The target was an Rrf2 family protein from Bacteroidota.

Target sequence: MNNLRFATLTHILLLLHSFKNEWLSSEWIAGSIYINAAIVRKELSVLHKKGFVETKKGKEGGYQLKIAADKILLSDVMKMVLLDGKIIDKKNNPNPECIIGKQINEKLDTLYQNINQQVFDYLNGQTLENFYQTFNK

Starting minibinder sequence: SMELNRKINWTLFSIFWTEFALDQVSKKGGKGAPERQLRYYFELERLLNKLAALLAEYRREKAAAQ

Folding the sequences together gives this model.
């Protein structure tokens, strides 16, 4: 799911920002967010290819942010996972067999269609730094 | 505002998690799956309506700052 990849990428970036003076291994990141390390390595490879993170080889190596958090737009992160330009999209969810389930499914279609552009506009106004600050209590 | 951004962010990620949970229930199936699917559909409706209201508020704040 593109939305789960967005959440994973954003969580990785938040960790790298939180520990910006350290080199974080893919295994450490995976353990911290409870996601399979192979998935985390795949997403770190995407971030590296796009220039968001840098890597250091060796036993003391790992990943760090290459771009400052106030220069990373959440819309840029979302674009890394989009195939058709939609941010929130109702997938081909199983259609419930009952009449109530059919009705709620149609309602959800309308809600997803109406909200997609507003979510994109919001993310275009949010940096990783802004997002990080919403968790700082 | 910071509080509005926090509410939007939590609502958005709640939608992502609910969509994942719905997908898992749909793939696994079982005797109680239709009832669990229906609960997740109603939760998605609730969250999407909440997000729409929050984003409308965000747009009003942004317009007022101009």
């Amino acid at each position: 799911m593109n939305n789960l990849r967005f959440a994973t990428l954003t969580h990785i970036l938040l960790l790298l920002h939180s520990f910006k003076n350290e080199w974080l291994s893919s295994e450490w990141i995976a353990g911290s967010i409870y996601i399979n390390a192979a998935i985390v390595r795949k997403e770190l490879s995407v971030l590296h290819k796009k220039g968001f993170v840098e890597t250091k080889k060796g036993k003391e190596g790992g990943y760090q942010l290459k771009i400052a958090a106030d220069k990373i737009l959440l819309s840029d992160v979302m674009k890394m996972v989009l195939l058709d330009g939609k941010i929130i999209d109702k997938k081909n969810n199983p259609n419930p067999e009952c009449i109530i389930g059919k009705q709620i499914n149609e309602k959800l279609d309308t809600l997803y269609q109406n909200i997609n552009q507003q979510v994109f506009d919001y993310l275009n106004g949010q940096t990783l730094e802004n997002f990080y600050q919403t968790f700082n209590k | 505002s910071m509080e509005l951004n926090r509410k939007i962010n939590w609502t958005l990620f709640s939608i992502f998690w609910t969509e994942f949970a719905l997908d898992q229930v749909s793939k696994k199936g079982g005797k109680g799956a239709p009832e669990r699917q229906l609960r997740y559909y109603f939760e998605l409706e609730r969250l999407l309506n909440k997000l729409a209201a929050l984003l409308a508020e965000y747009r009003r704040e942004k317009a007022a700052a101009q």

Nothing was tested at the bench, and all structures and effects on binding are a model's predictions.

Step 1 made N9D+F16Y in the binder's first helix. N9 had hydrogen-bonded to target Y122 and T134, and F16 had rested against target N3 and F6. For this variant, we'd expect binding far weaker than that of the starting design, which remained the running best. Y16 kept the same neighbors, but D9 lost the T134 bond, perhaps because aspartate lacks the amide's hydrogen-bond donor.

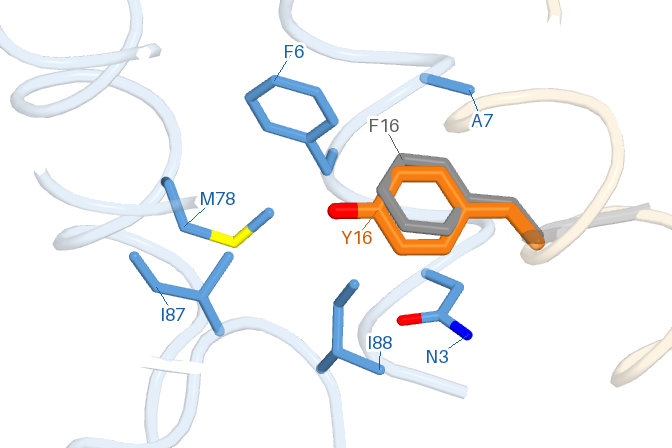
F16Y near target N3 and F6, with the old side chain gray, the new one orange and target residues blue. The close-ups each come from a single predicted structure, whose polar contacts are dashed; the discussion ignores those that don't recur across predictions.

Step 2 made L51M+Y58G+R59N in the second helix. L51 had contacted target I115, Y58 had lain against target Y122, and R59 had grazed target Q118. In this model, the changes appeared to leave the binder much worse at binding. It could not be placed reliably; glycine may have both removed an aromatic contact and loosened the helix.

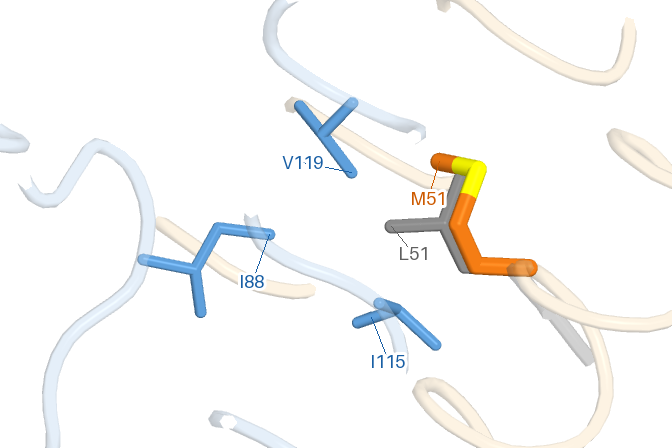
L51M beside target I88, I115 and V119.

Step 3 tried N9T+L38K+L44I. N9 had bridged target Y122 and T134, while the leucines had met target I100 and L108, respectively. Checked in silico, it looked like a major downgrade. I44 retained its contact, but T9 lost the T134 bond and K38 scarcely reached I100. Either loss could have contributed.

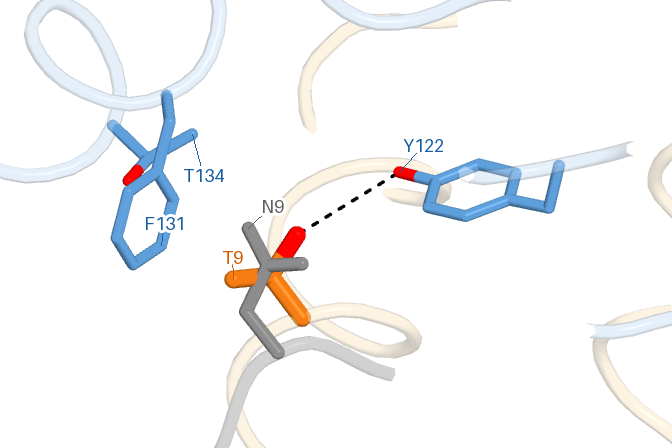
N9T among target Y122, F131 and T134.

Step 4 introduced I8F+A52I. I8 had leaned on target Y122, and A52 had just reached target I115 and Q118. The predicted effect on binding was strongly detrimental. No dependable complex emerged, so crowding by the larger side chains was only a guess.

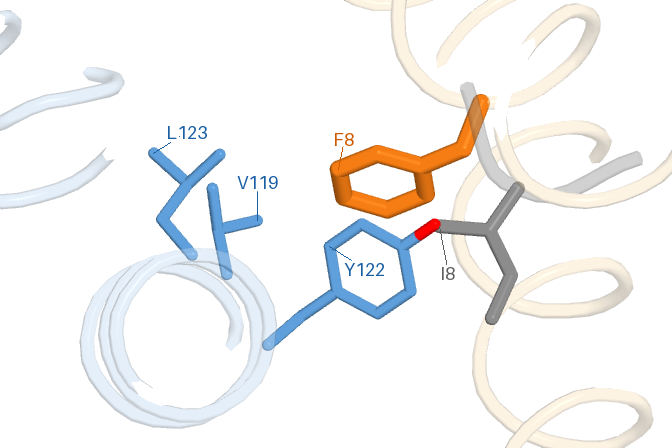
I8F near target V119, Y122 and L123.

Step 5 combined F42A+L48F. F42 had covered target I100 and I104, and L48 had sat among target L111, Y112 and I115. With this pair included, the binder was expected to underperform the running best. F48 added target I88, but A42 made no lasting contact, suggesting that the gain could not repay the uncovered hydrophobic patch.

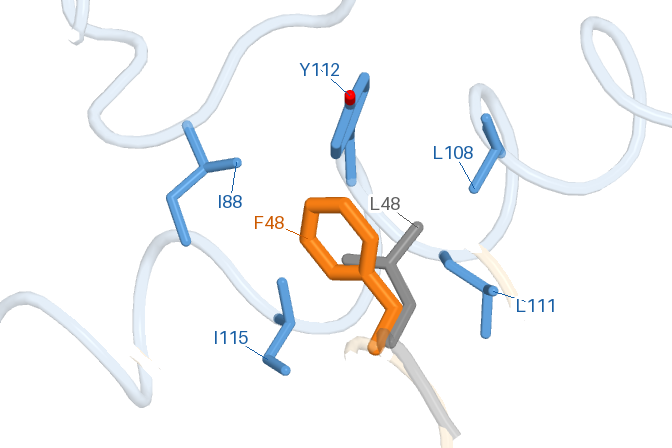
L48F amid target I88, L111, Y112 and I115.

Step 6 made I8T+L12Y+E45L. On the target, I8 had touched Y122, L12 had met I88 and V119, and E45 had formed a salt bridge with K107. Bearing these substitutions, the binder was predicted to bind far less strongly. Its placement was uncertain, though leucine could not have preserved the charge pair.

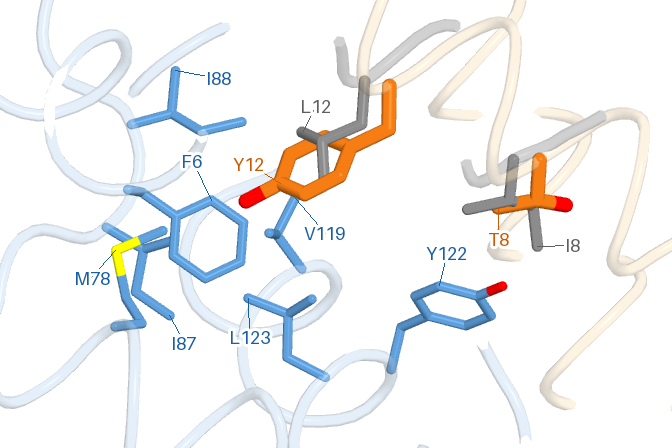
L12Y and I8T near target I88, V119 and Y122.

Step 7 tried F13M+F20M+Y41R. On the target, F13 had contacted F6, A7 and F131, and F20 had touched L4. Y41 had lain along target N93, P96, I104 and L108, bonding to the P94 backbone. We'd expect this variant to bind more strongly, and it replaced the starting design as the running best. M13 met target H11, F131 and F135, M20 added target I35, and R41 hydrogen-bonded to target N105 while retaining I104 and L108. Flexible chains may have fitted better than rings, though no single change could be credited.

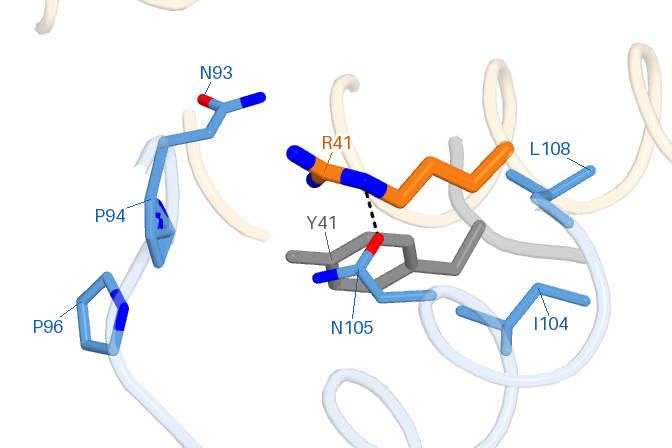
Y41R near target N93, P94, I104, N105 and L108.

Step 8 applied E19Y+L51A to that design. E19 had hydrogen-bonded to target Y112, and L51 had rested on target I115. In this model, the pair appeared to make binding much worse. Y19 traded the Y112 bond for one to the backbone of target D89, and A51 hardly reached I115, probably leaving a hydrophobic gap.

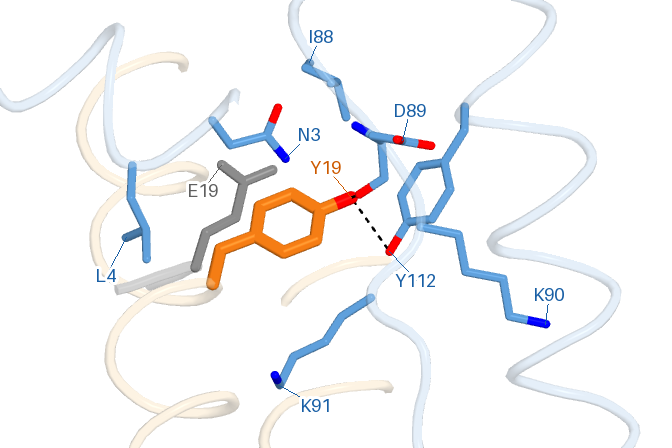
E19Y near target I88, D89 and Y112.

Step 9 introduced N9Q+E19R+R59Y. N9 had bonded to target Y122 and T134, E19 to target Y112, and R59 had lain against target Q118. The in silico check indicated a steep downgrade. Q9 kept both bonds and Y59 bonded to the target backbone, but R19 made only glancing contacts, making the charge reversal a plausible cause.

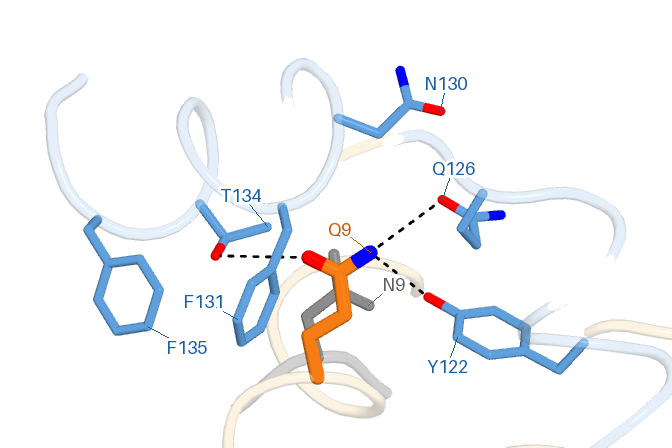
N9Q beside target Y122, F131 and T134.

Step 10 made M13A+E19A+L48S. On the target, M13 had engaged H11, F131 and F135, E19 had bonded to Y112, and L48 had touched L111 and Y112. The computed effect on binding was severely detrimental. The model found no trustworthy arrangement, perhaps because both helices lost contact surface at once.

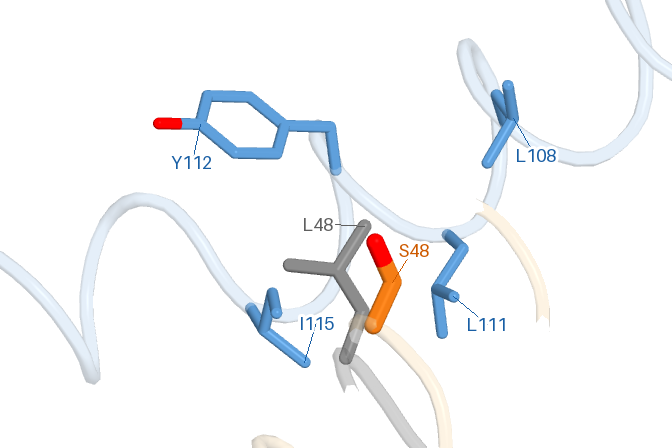
L48S facing target L108, L111, Y112 and I115.

Step 11 tested F16Q alone, where the ring had contacted target F6 and A7. With F16Q included, the binder was predicted to outbind the running best, and the change was carried forward. Q16 met target A7, T10 and H11, while binder M20 moved from target L4 to A7 and H11. A slimmer, polar side chain seemed to suit the threonine and histidine there.

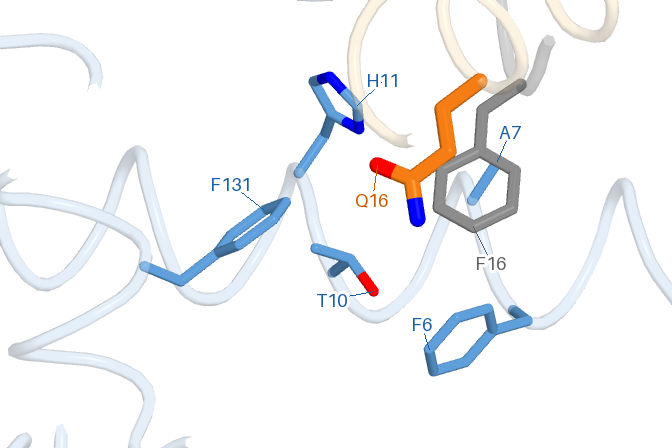
F16Q among target F6, A7, T10 and H11.

Step 12 tried A52M, at an alanine that had only brushed target I115. Bearing this substitution, the binder had about the same modelled binding strength, and the change was not kept. M52 made fuller contact with I115, apparently of little value at this edge of the interface.

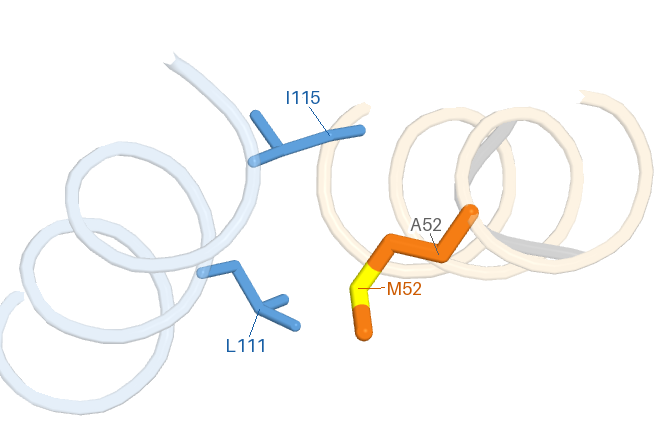
A52M beside target L111 and I115.

Step 13 combined I15V+W17E+A52M. I15 and A52 had skimmed target Y112 and I115, respectively, and W17 had hydrogen-bonded to target H11. For this variant, we'd expect far weaker binding than the running best's. The binder shifted, E17 formed a salt bridge with target R5, V15 had no steady partner, and binder N9 lost target T134. Since A52M alone had been neutral, suspicion fell on the other changes or the combination.

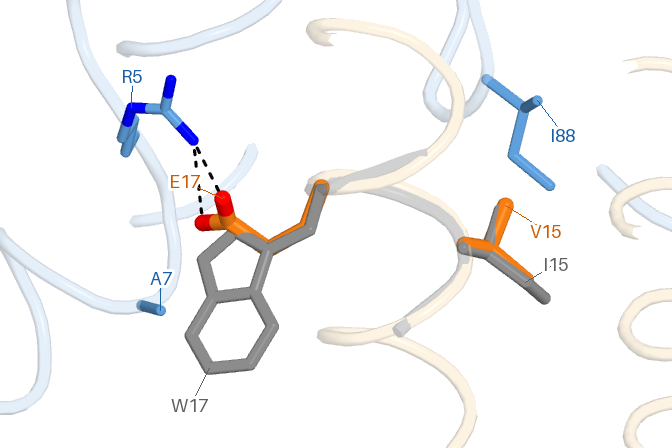
W17E and I15V near target R5, A7 and I88, with the old binder laid onto the new pose.

Step 14 made L48K, at a leucine that had nestled against target L111 and Y112. In this model, the change appeared to leave the binder far worse at binding. No reliable pose was found, and the likeliest explanation was the cost of burying a charge in a hydrophobic patch.

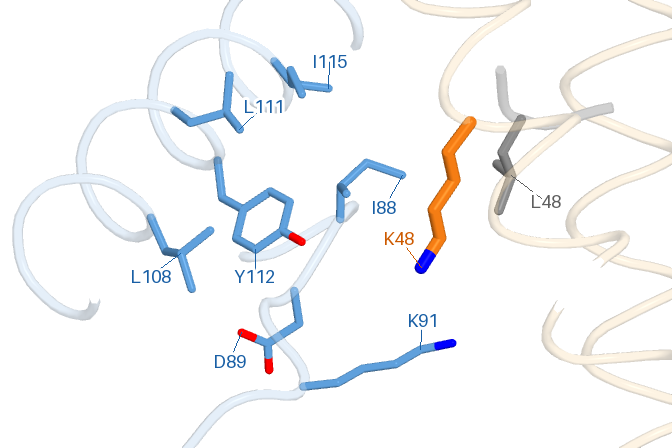
L48K near target L108, L111, Y112 and I115.

Step 15 introduced M20Q+N49V. M20 had contacted target A7, H11 and I35, and N49 had grazed target L111. Checked in silico, the pair looked like a downgrade. V49 settled against L111, but Q20 turned to target L4 and binder Q16 lost target T10 and H11, suggesting that methionine had helped seat this stretch of helix.

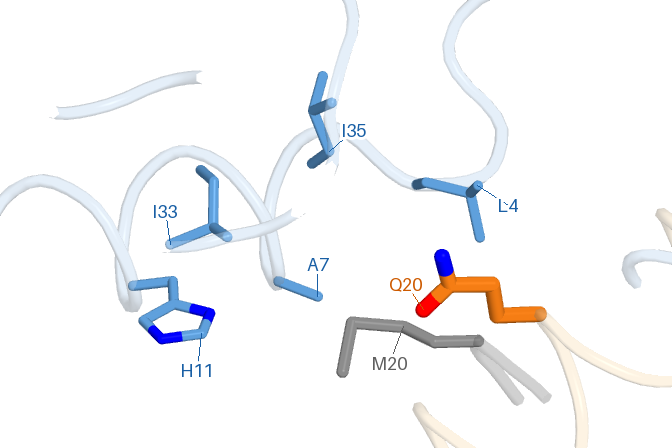
M20Q near target L4, A7, H11 and I35.

Step 16 isolated M20Q, again replacing the methionine that met target A7, H11 and I35. The predicted effect on binding was detrimental. The same rearrangement of binder Q20 and Q16 occurred without N49V, so position 20 probably needed a nonpolar chain for that patch.

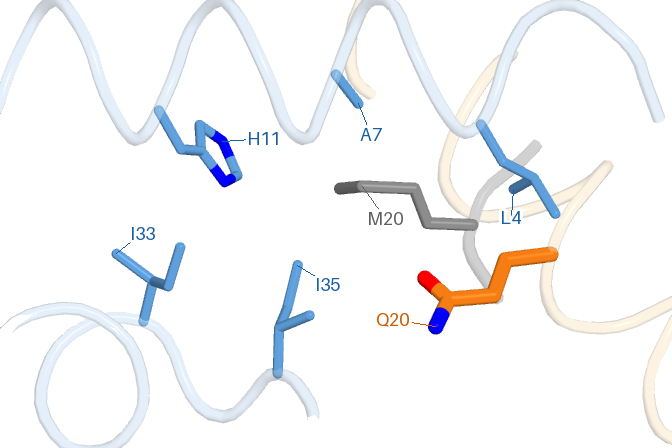
M20Q with target A7, H11, I33 and I35.

Step 17 tried N5E+N9Q+M13F. On the target, N5 had made a backbone hydrogen bond with Y122, N9 had bonded to Y122 and T134, and M13 had touched H11 and F135. With these changes included, the binder was expected to fall far short of the running best. The pose shifted, E5 and Q9 both lacked the Y122 bonds, and F13 met target F131 instead. Weaker anchoring around Y122 may have been responsible.

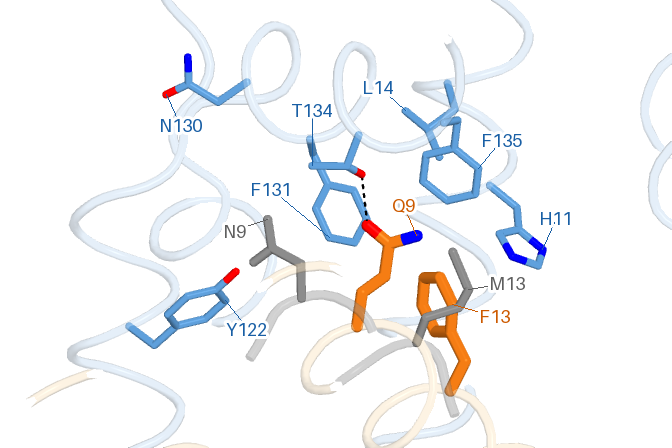
N9Q and M13F near target H11, Y122, F131 and T134.

Step 18 made W17E+Y58W. W17 had bonded to target H11, and Y58 had rested on target Y122. Bearing both substitutions, the binder was predicted to bind more strongly and became the running best. E17 kept the H11 bond, W58 spanned target D121 and Y122, and binder Q16 gained a hydrogen bond to target T10. The broader ring may have helped, though neither change was isolated. W17E, also present in step 13, was evidently tolerable in this context.

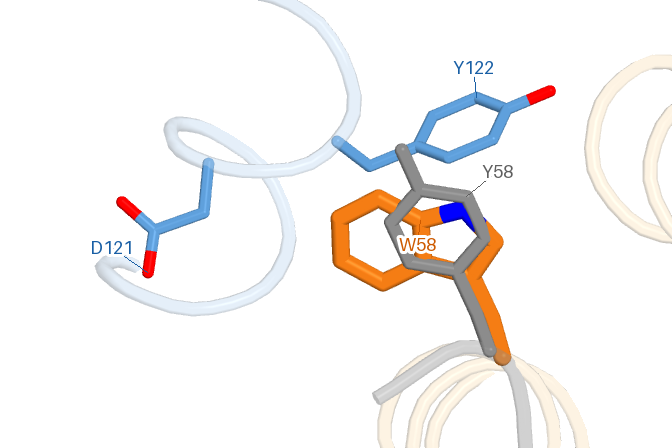
Y58W against target D121 and Y122.

Step 19 introduced N5Q+R41Y+A52Q. On the target, N5 had its backbone bond with Y122, R41 had bonded to N105 between I104 and L108, and A52 had skimmed I115 and Q118. We'd expect much weaker binding than the running best's. Q5 kept its bond and Q52 made only light contacts. Y41 exchanged N105 for the backbone of target N92 and N93, a loop that may have offered a poorer hold.

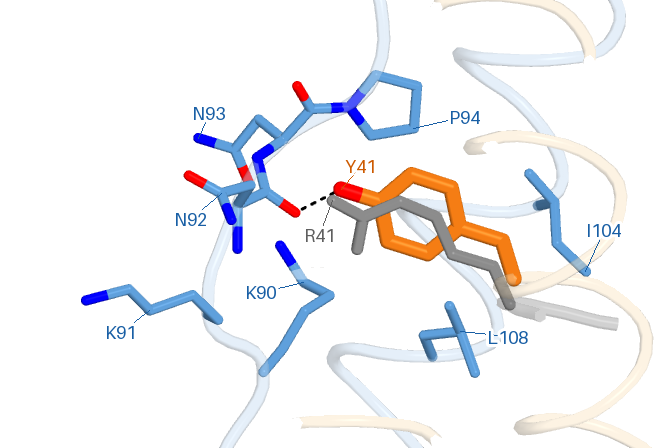
R41Y near target N92, N93, I104 and L108.

The best design overall came from step 18, carried F13M+F16Q+W17E+F20M+Y41R+Y58W, and was predicted to bind far better than the start.

Final sequence: SMELNRKINWTLMSIQETEMALDQVSKKGGKGAPERQLRYRFELERLLNKLAALLAEWRREKAAAQ

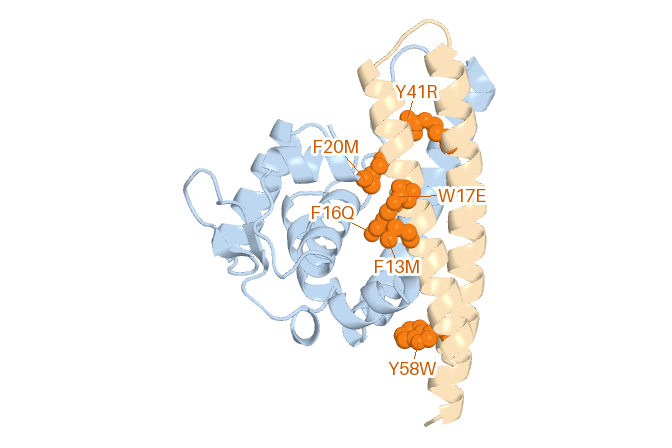
The final complex, with the target pale blue, the binder pale orange and side chains that differ from the start as orange spheres.

On the binder's first helix, the predictions favored asparagine at 9 bridging target Y122 and T134, glutamine at 16 beside target T10 and H11, and glutamate at 19 bonding to target Y112. They also favored flexible, nonpolar methionines at 13, by target F131 and F135, and at 20, by target I33 and I35.

On the second helix, they favored hydrophobic residues at 38, 42, 48 and 51 along the target's face from I100 to I115. These were flanked by arginine at 41 for target N105, glutamate at 45 for target K107 and a large aromatic at 58 for target Y122. The clearest things to avoid were lysine at 48 and glutamine at 20, each tested alone. Trimming hydrophobic contacts or replacing binder N9 or E19 was also disfavored, although that evidence came only from combined changes.